# Mutating a minibinder against ribosomal protein bL21

The target is large ribosomal subunit protein bL21 from the Parcubacteria group.

Target sequence: MFAIIETGGKQYKVTSGEKLKVEKLGLKAGESVMFENVLLTNDGKETMIGQPYLKGTAVKAKVLAEGKDKKKIVFRFHSKTRYRKLKGHRQQHTLIEIETVA

Starting binder: GDDEEEAMRLLRLYQRFLREVKDSERRRRISDRVEPFLKRIFKEMAEQEGGKFKLESKRERRKLKDYMRLLEKALAEQ

Predicted complex (target, then binder):
Amino acid sequence: MFAIIETGGKQYKVTSGEKLKVEKLGLKAGESVMFENVLLTNDGKETMIGQPYLKGTAVKAKVLAEGKDKKKIVFRFHSKTRYRKLKGHRQQHTLIEIETVA
Amino acid sequence: GDDEEEAMRLLRLYQRFLREVKDSERRRRISDRVEPFLKRIFKEMAEQEGGKFKLESKRERRKLKDYMRLLEKALAEQ
């Protein structure tokens, strides 16, 4: 069973027990969160599609951590192979663990 | 994979269509074509759990792109 949720203007495919980073929620580690903006569910038999959101459906999660990604500096000494240079931008995110998919 | 991302893009575009296109007749006509395909694709995704989702055929890939174009056109005509 999985669900597709929308939070922070982004969509995520989630299953129970999954850990993932989402757009910053502004919560502390240990806090619970409910995602009520559910676009789609599948229970292995049926797919339900929201119009645009499924009513009476929610995904419960626990916040594991909140922070920014560290800058990653990847230097390539080969002039012909170029990894994109670091832009100095950090996305703010929240690491969560999915508890239940209703 | 790439097929899962494309399916998510179609769903996202469909969600935008549902929010922004206000003509009820046009919404129903387009939804009647797109929703059965979306339901089938995400059912297939659930059946392939634990691995990279792949669309079953080139025909499905073409149909996905055709529906994206249909939705983009409907959004542009609003």

All structures and changes in binding described here come from computation, not from measurement.

## Round 1: Leu38Tyr and Phe42Leu

What follows from Leu38Tyr and Phe42Leu in the binder's second helix? The variant ranks far below its parent sequence, the starting binder. Originally, Leu38 rests on target Ile49, and Phe42 on target Phe2, Ile4 and Leu40. The variant cannot be placed reliably, so either mutation could be responsible.

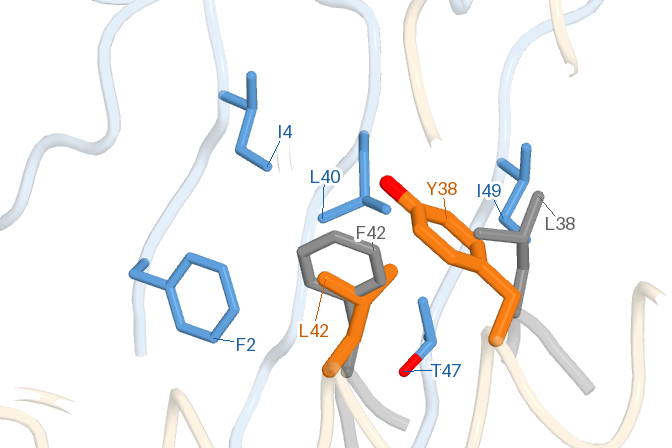
Phe42Leu and Leu38Tyr near target Phe2, Ile4, Leu40 and Ile49, with old side chains gray, new ones orange and target residues blue. The close-ups each come from a single predicted structure, whose polar contacts are dashed; the text goes by what most predictions agree on, which may be fewer bonds.

## Round 2: Leu18Tyr and Arg19Tyr

How do Leu18Tyr and Arg19Tyr fare in the first helix? Predicted binding is weaker. Tyr18 touches target Gln51 as leucine does. Arg19, however, makes a salt bridge to target Glu6, touches Pro52 and hydrogen-bonds to Tyr53, while Tyr19 has no lasting partner. Losing the positive charge is a plausible cause.

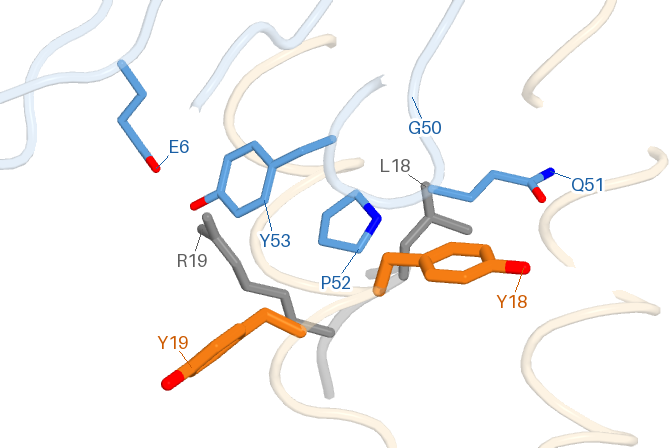
Leu18Tyr and Arg19Tyr beside target Glu6, Gln51, Pro52 and Tyr53.

## Round 3: Arg19Lys and Leu38Met

What do Arg19Lys and Leu38Met bring? The pair ranks higher and becomes the parent sequence. Lys19 preserves arginine's contacts and also packs against target Tyr53, while flexible, nonpolar Met38 still covers target Ile49. Binder Leu11 now reaches target Leu39, and binder Leu18 reaches target Pro52. Fuller packing may explain the gain, though neither mutation can be credited alone.

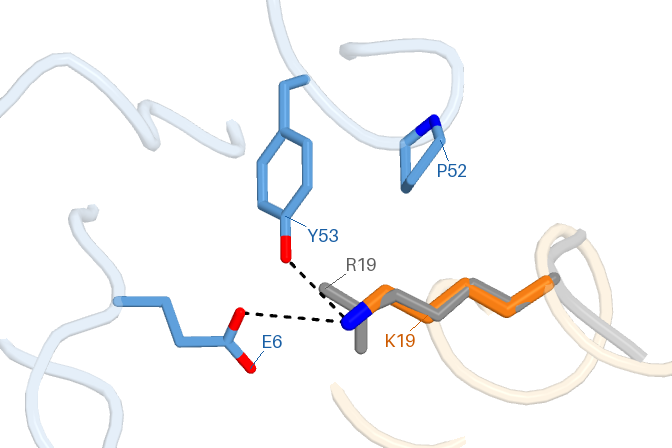
Arg19Lys with target Glu6, Pro52 and Tyr53.

## Round 4: Lys39Thr and Met45Ile

What happens with Lys39Thr and Met45Ile in the second helix? Computed binding goes down. Lys39 lies against target Thr47 and Ile49, with a backbone hydrogen bond to Thr47, whereas threonine only grazes them. Ile45 keeps methionine's contact with target Phe2 but loses Lys13. These shorter, branched side chains may lack the necessary reach.

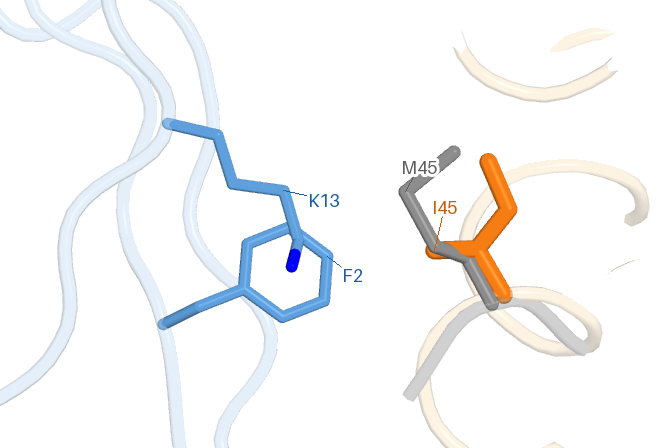
Met45Ile near target Phe2 and Lys13.

## Round 5: Lys19Arg and Ala46Gly

Do Lys19Arg and Ala46Gly shift the ranking? They are predicted to be neutral, so the parent sequence stays. Arginine retains the bonds to target Glu6 and Tyr53, though it no longer packs on that ring. Gly46 gives up most of alanine's contact with target Phe2 and Asn42. Either positive residue seems workable at position 19.

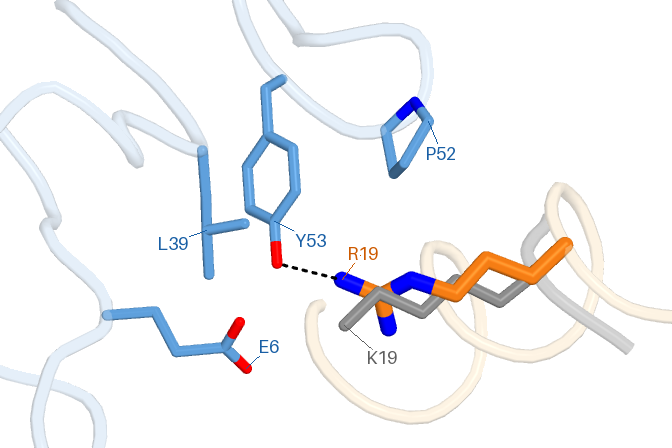
Lys19Arg among target Glu6, Pro52 and Tyr53.

## Round 6: Glu4Asp and Glu35Tyr

Where do Glu4Asp and Glu35Tyr leave the design? It ranks much worse. Glu4 only brushes target Lys13, and Asp4 has no regular contact. Tyr35 still meets target Ile49 but lacks glutamate's hydrogen bond to Gln51, which binder Tyr14 now bonds instead. Binder Lys39 also loses its backbone hydrogen bond to target Thr47, suggesting that the bulky ring disturbs the second helix's fit.

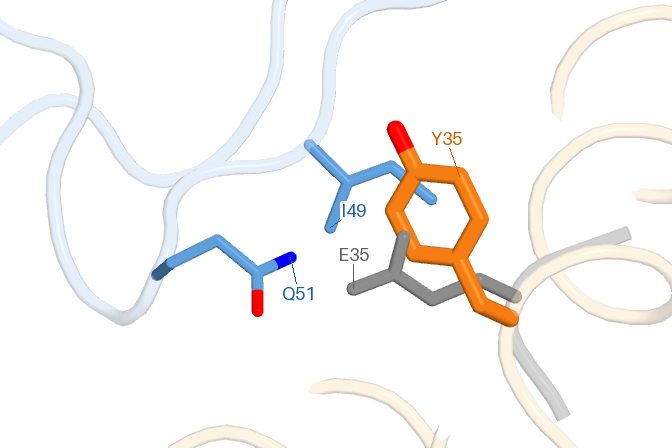
Glu35Tyr beside target Ile49 and Gln51.

## Round 7: Leu18Val and Ala46Thr

What is the effect of Leu18Val and Ala46Thr? The variant ranks lower. Val18 keeps leucine's contacts with target Gln51 and Pro52. Thr46 stays on target Phe2 and replaces alanine's packing against target Asn42 with a hydrogen bond. The contacts do not explain the decline, although both new residues branch near the backbone, which helices tend to disfavor.

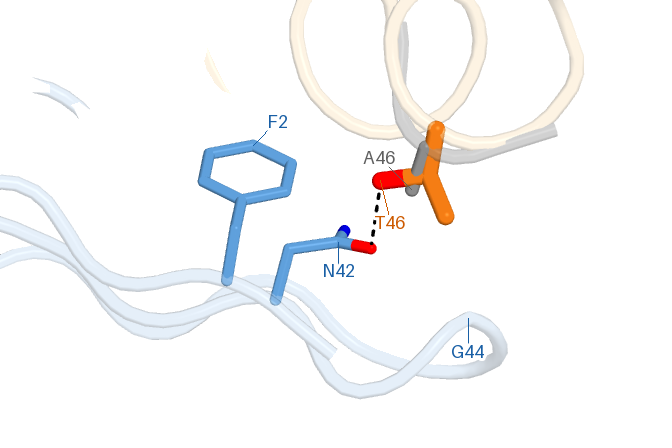
Ala46Thr near target Phe2 and Asn42.

## Round 8: Met8Arg and Leu11Val

How does the first helix respond to Met8Arg and Leu11Val? Predicted binding is much weaker. Met8 lies on target Ile4 and Gln11, but Arg8 finds no stable partner. Val11 keeps target Ile4 and Leu39 while losing leucine's contact with Leu40. Adding charge and shortening a side chain probably leave this hydrophobic patch poorly covered.

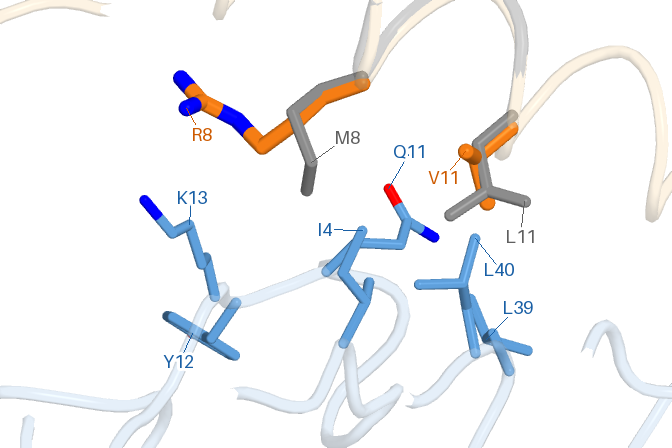
Leu11Val and Met8Arg facing target Ile4, Gln11, Leu39 and Leu40.

## Round 9: Arg12Asn and Ala46Phe

What comes of Arg12Asn and Ala46Phe? Computed binding is about level, and neither is kept. Asn12 touches target Gln11 as arginine does and adds a hydrogen bond. Phe46 extends beyond alanine's partners, target Phe2 and Asn42, to Met1, Asp43 and Gly44. A wider footprint does not necessarily improve the ranking.

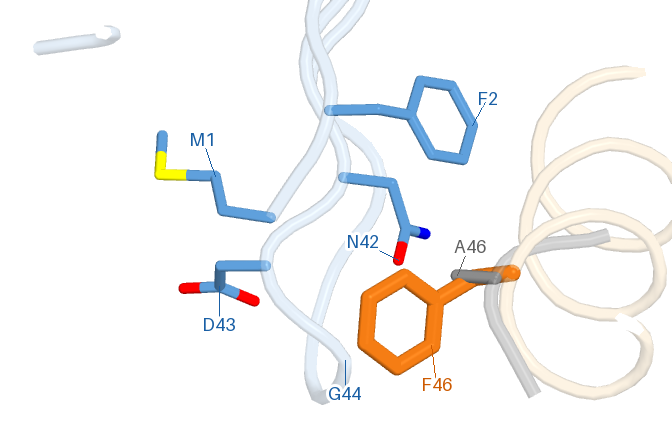
Ala46Phe against target Met1, Phe2, Asn42, Asp43 and Gly44.

## Round 10: Gln15Val and Phe42Asn

How do Gln15Val and Phe42Asn compare with the parent sequence? They are predicted to be deleterious. Val15 keeps target Leu39 but drops glutamine's hydrogen bond to Glu6. Asn42 touches target Phe2 and Leu40 but misses Ile4, and binder Leu11 loses target Leu39 and Leu40. A small polar amide is probably a poor substitute for a ring on this nonpolar surface.

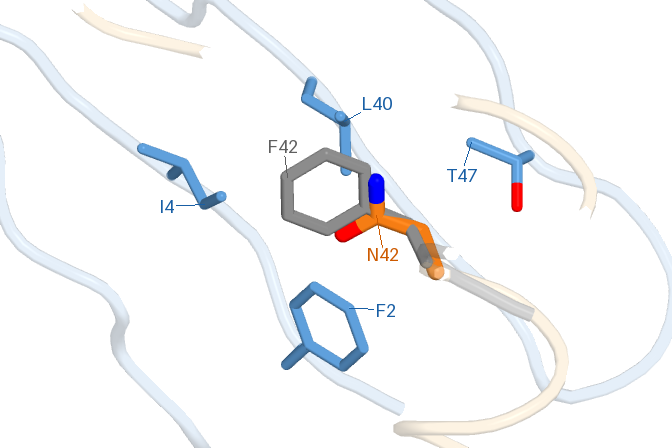
Phe42Asn over target Phe2, Ile4 and Leu40.

## Round 11: Glu35Ile and Lys39Tyr

What if the binder carries Glu35Ile and Lys39Tyr? It ranks far lower. In the parent sequence, both positions touch target Ile49, with Glu35 hydrogen-bonding to target Gln51 and Lys39 to Thr47. No dependable binding arrangement emerges for the variant. Isoleucine's side chain cannot hydrogen-bond, which may contribute.

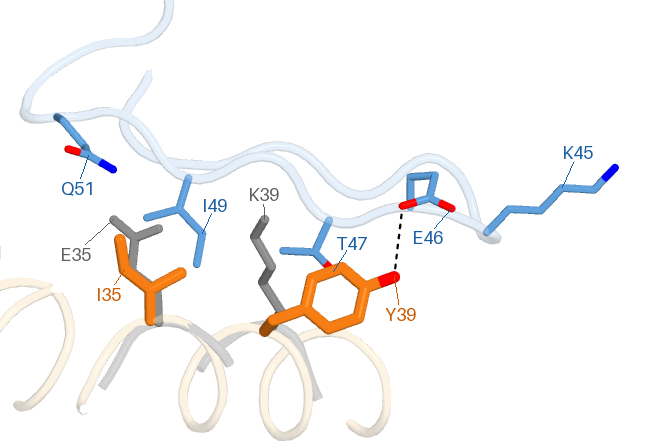
Lys39Tyr and Glu35Ile near target Thr47, Ile49 and Gln51.

## Round 12: Gln15Tyr and Leu18Tyr

What do Gln15Tyr and Leu18Tyr change? The ranking hardly moves, and the parent sequence stands. Tyr15 trades the hydrogen bond to target Glu6 for bonds to the backbone of Leu39 and Gly50. Tyr18 keeps target Gln51 and Pro52. Losses elsewhere, including binder Tyr14 leaving target Ile49, may offset the new bonds. Tyr18 appears tolerable here, pointing toward Arg19Tyr as the problem in round 2.

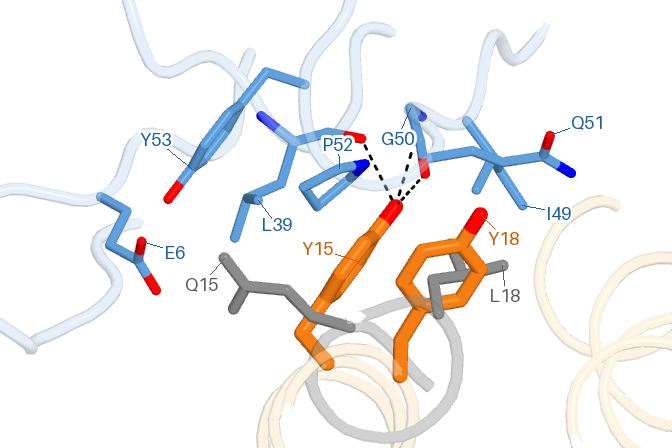
Gln15Tyr and Leu18Tyr beside target Glu6, Leu39, Gly50, Gln51 and Pro52.

## Round 13: Leu18Met and Met38Arg

How do Leu18Met and Met38Arg turn out? Computed binding falls sharply. Leu18 contacts target Gln51 and Pro52, and Met38 covers target Ile49, but the variant's position on the target is uncertain. Placing a charge against nonpolar Ile49 is a plausible cost, though it is not tested alone.

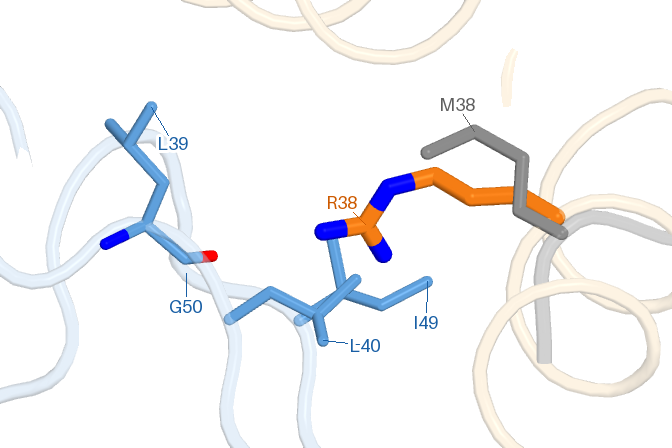
Met38Arg near target Leu39, Leu40 and Ile49, with the variant overlaid on the parent's pose.

## Round 14: Phe42Glu and Lys43Leu

What results from Phe42Glu and Lys43Leu? The pair ranks far worse, and no trustworthy model of the complex emerges. In the parent sequence, Lys43 only skims target Asn42, Lys45 and Thr47, whereas Phe42 covers target Phe2, Ile4 and Leu40. Putting a carboxylate on that hydrophobic patch seems the likelier cause.

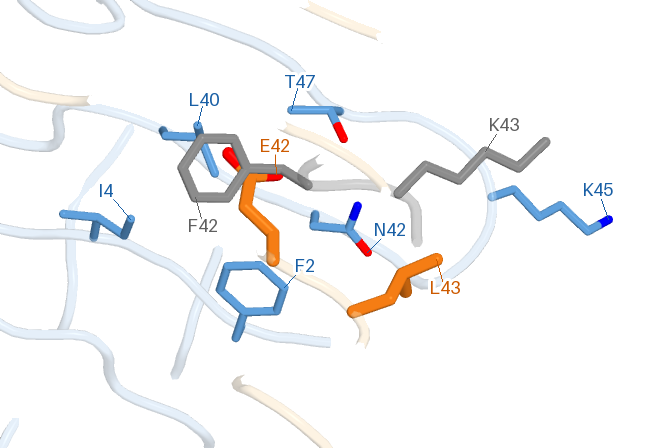
Phe42Glu and Lys43Leu near target Phe2, Ile4, Leu40, Asn42 and Thr47.

## Round 15: Met8Tyr and Lys19Glu

Where do Met8Tyr and Lys19Glu land? They are predicted to be strongly deleterious. Tyr8 retains methionine's packing on target Ile4 and Gln11 and adds a hydrogen bond to the backbone of Lys13. Glu19 loses lysine's bonds to target Glu6 and Tyr53 and scarcely reaches Pro52. Repulsion from Glu6 is a reasonable explanation.

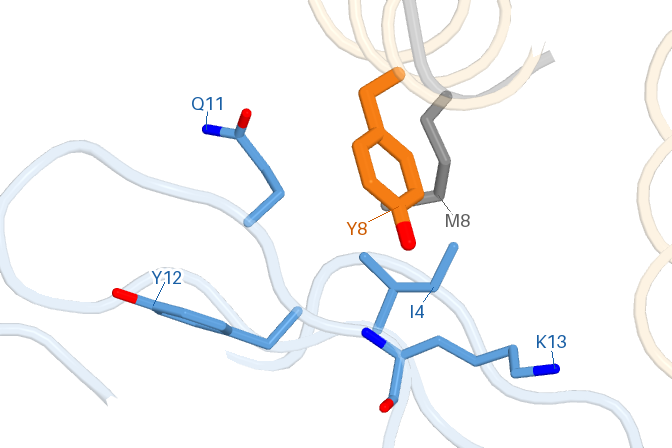
Met8Tyr near target Ile4, Gln11 and Lys13.

## Round 16: Gln15Thr and Leu18Asn

What do Gln15Thr and Leu18Asn do? Predicted binding is stronger, and both enter the parent sequence. Thr15 keeps target Leu39 but gives up the hydrogen bond to Glu6, while Asn18 retains target Gln51 and Pro52. Binder Tyr14 gains a hydrogen bond to target Gln51, and binder Met45 leaves target Phe2. That Tyr14 bond also appears in lower-ranking variants, so the contacts do not clearly explain the gain.

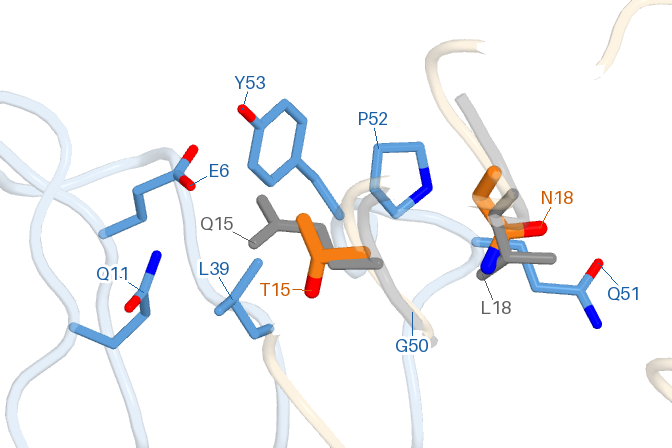
Gln15Thr and Leu18Asn beside target Leu39, Gln51 and Pro52.

## Round 17: Asp2Pro and Ala46Gly

Do Asp2Pro and Ala46Gly make a difference? Computed binding is essentially unchanged, so neither is adopted. Position 2, in a loop, has no persistent target contact with either residue. Gly46 again barely reaches target Phe2 and Asn42, suggesting that alanine's packing there contributes little.

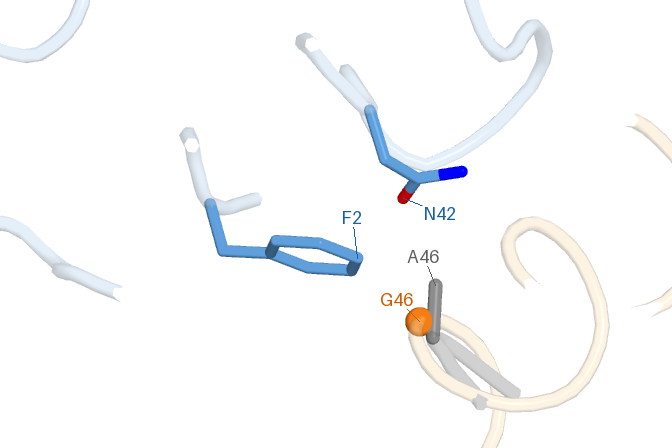
Ala46Gly near target Phe2 and Asn42.

## The resulting design

The best design comes from round 16 and carries Gln15Thr, Leu18Asn, Arg19Lys and Leu38Met. It ranks far above the starting binder, and its interface is predicted with confidence.

Final binder: GDDEEEAMRLLRLYTRFNKEVKDSERRRRISDRVEPFMKRIFKEMAEQEGGKFKLESKRERRKLKDYMRLLEKALAEQ

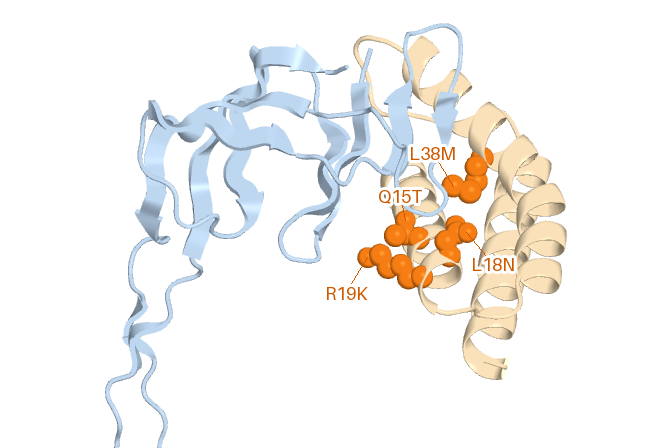
The final complex, with the target pale blue, the binder pale orange and side chains that differ from the start as orange spheres.

## What this target wants from a binder

Because the mutations come in pairs, preferences at single positions are inferences. The predictions favor hydrophobic coverage of the target's strands: binder Phe42 on target Phe2, Ile4 and Leu40, binder Leu11 on target Ile4, Leu39 and Leu40, binder Met8 on target Ile4, and binder Met38 on target Ile49.

Around that core, they favor lysine or arginine at binder position 19, facing target Glu6 and Tyr53. They also favor keeping binder Glu35 bonded to target Gln51 and the long binder Lys39 along target Thr47 and Ile49. Compact, polar Thr15 and Asn18 do well together, while binder position 46 appears to accept glycine, alanine or phenylalanine.

The predictions argue against charges at binder positions 8, 38 and 42, smaller side chains at 11 and 42, and removing or reversing the positive charge at 19. Extra contacts alone do not ensure stronger predicted binding.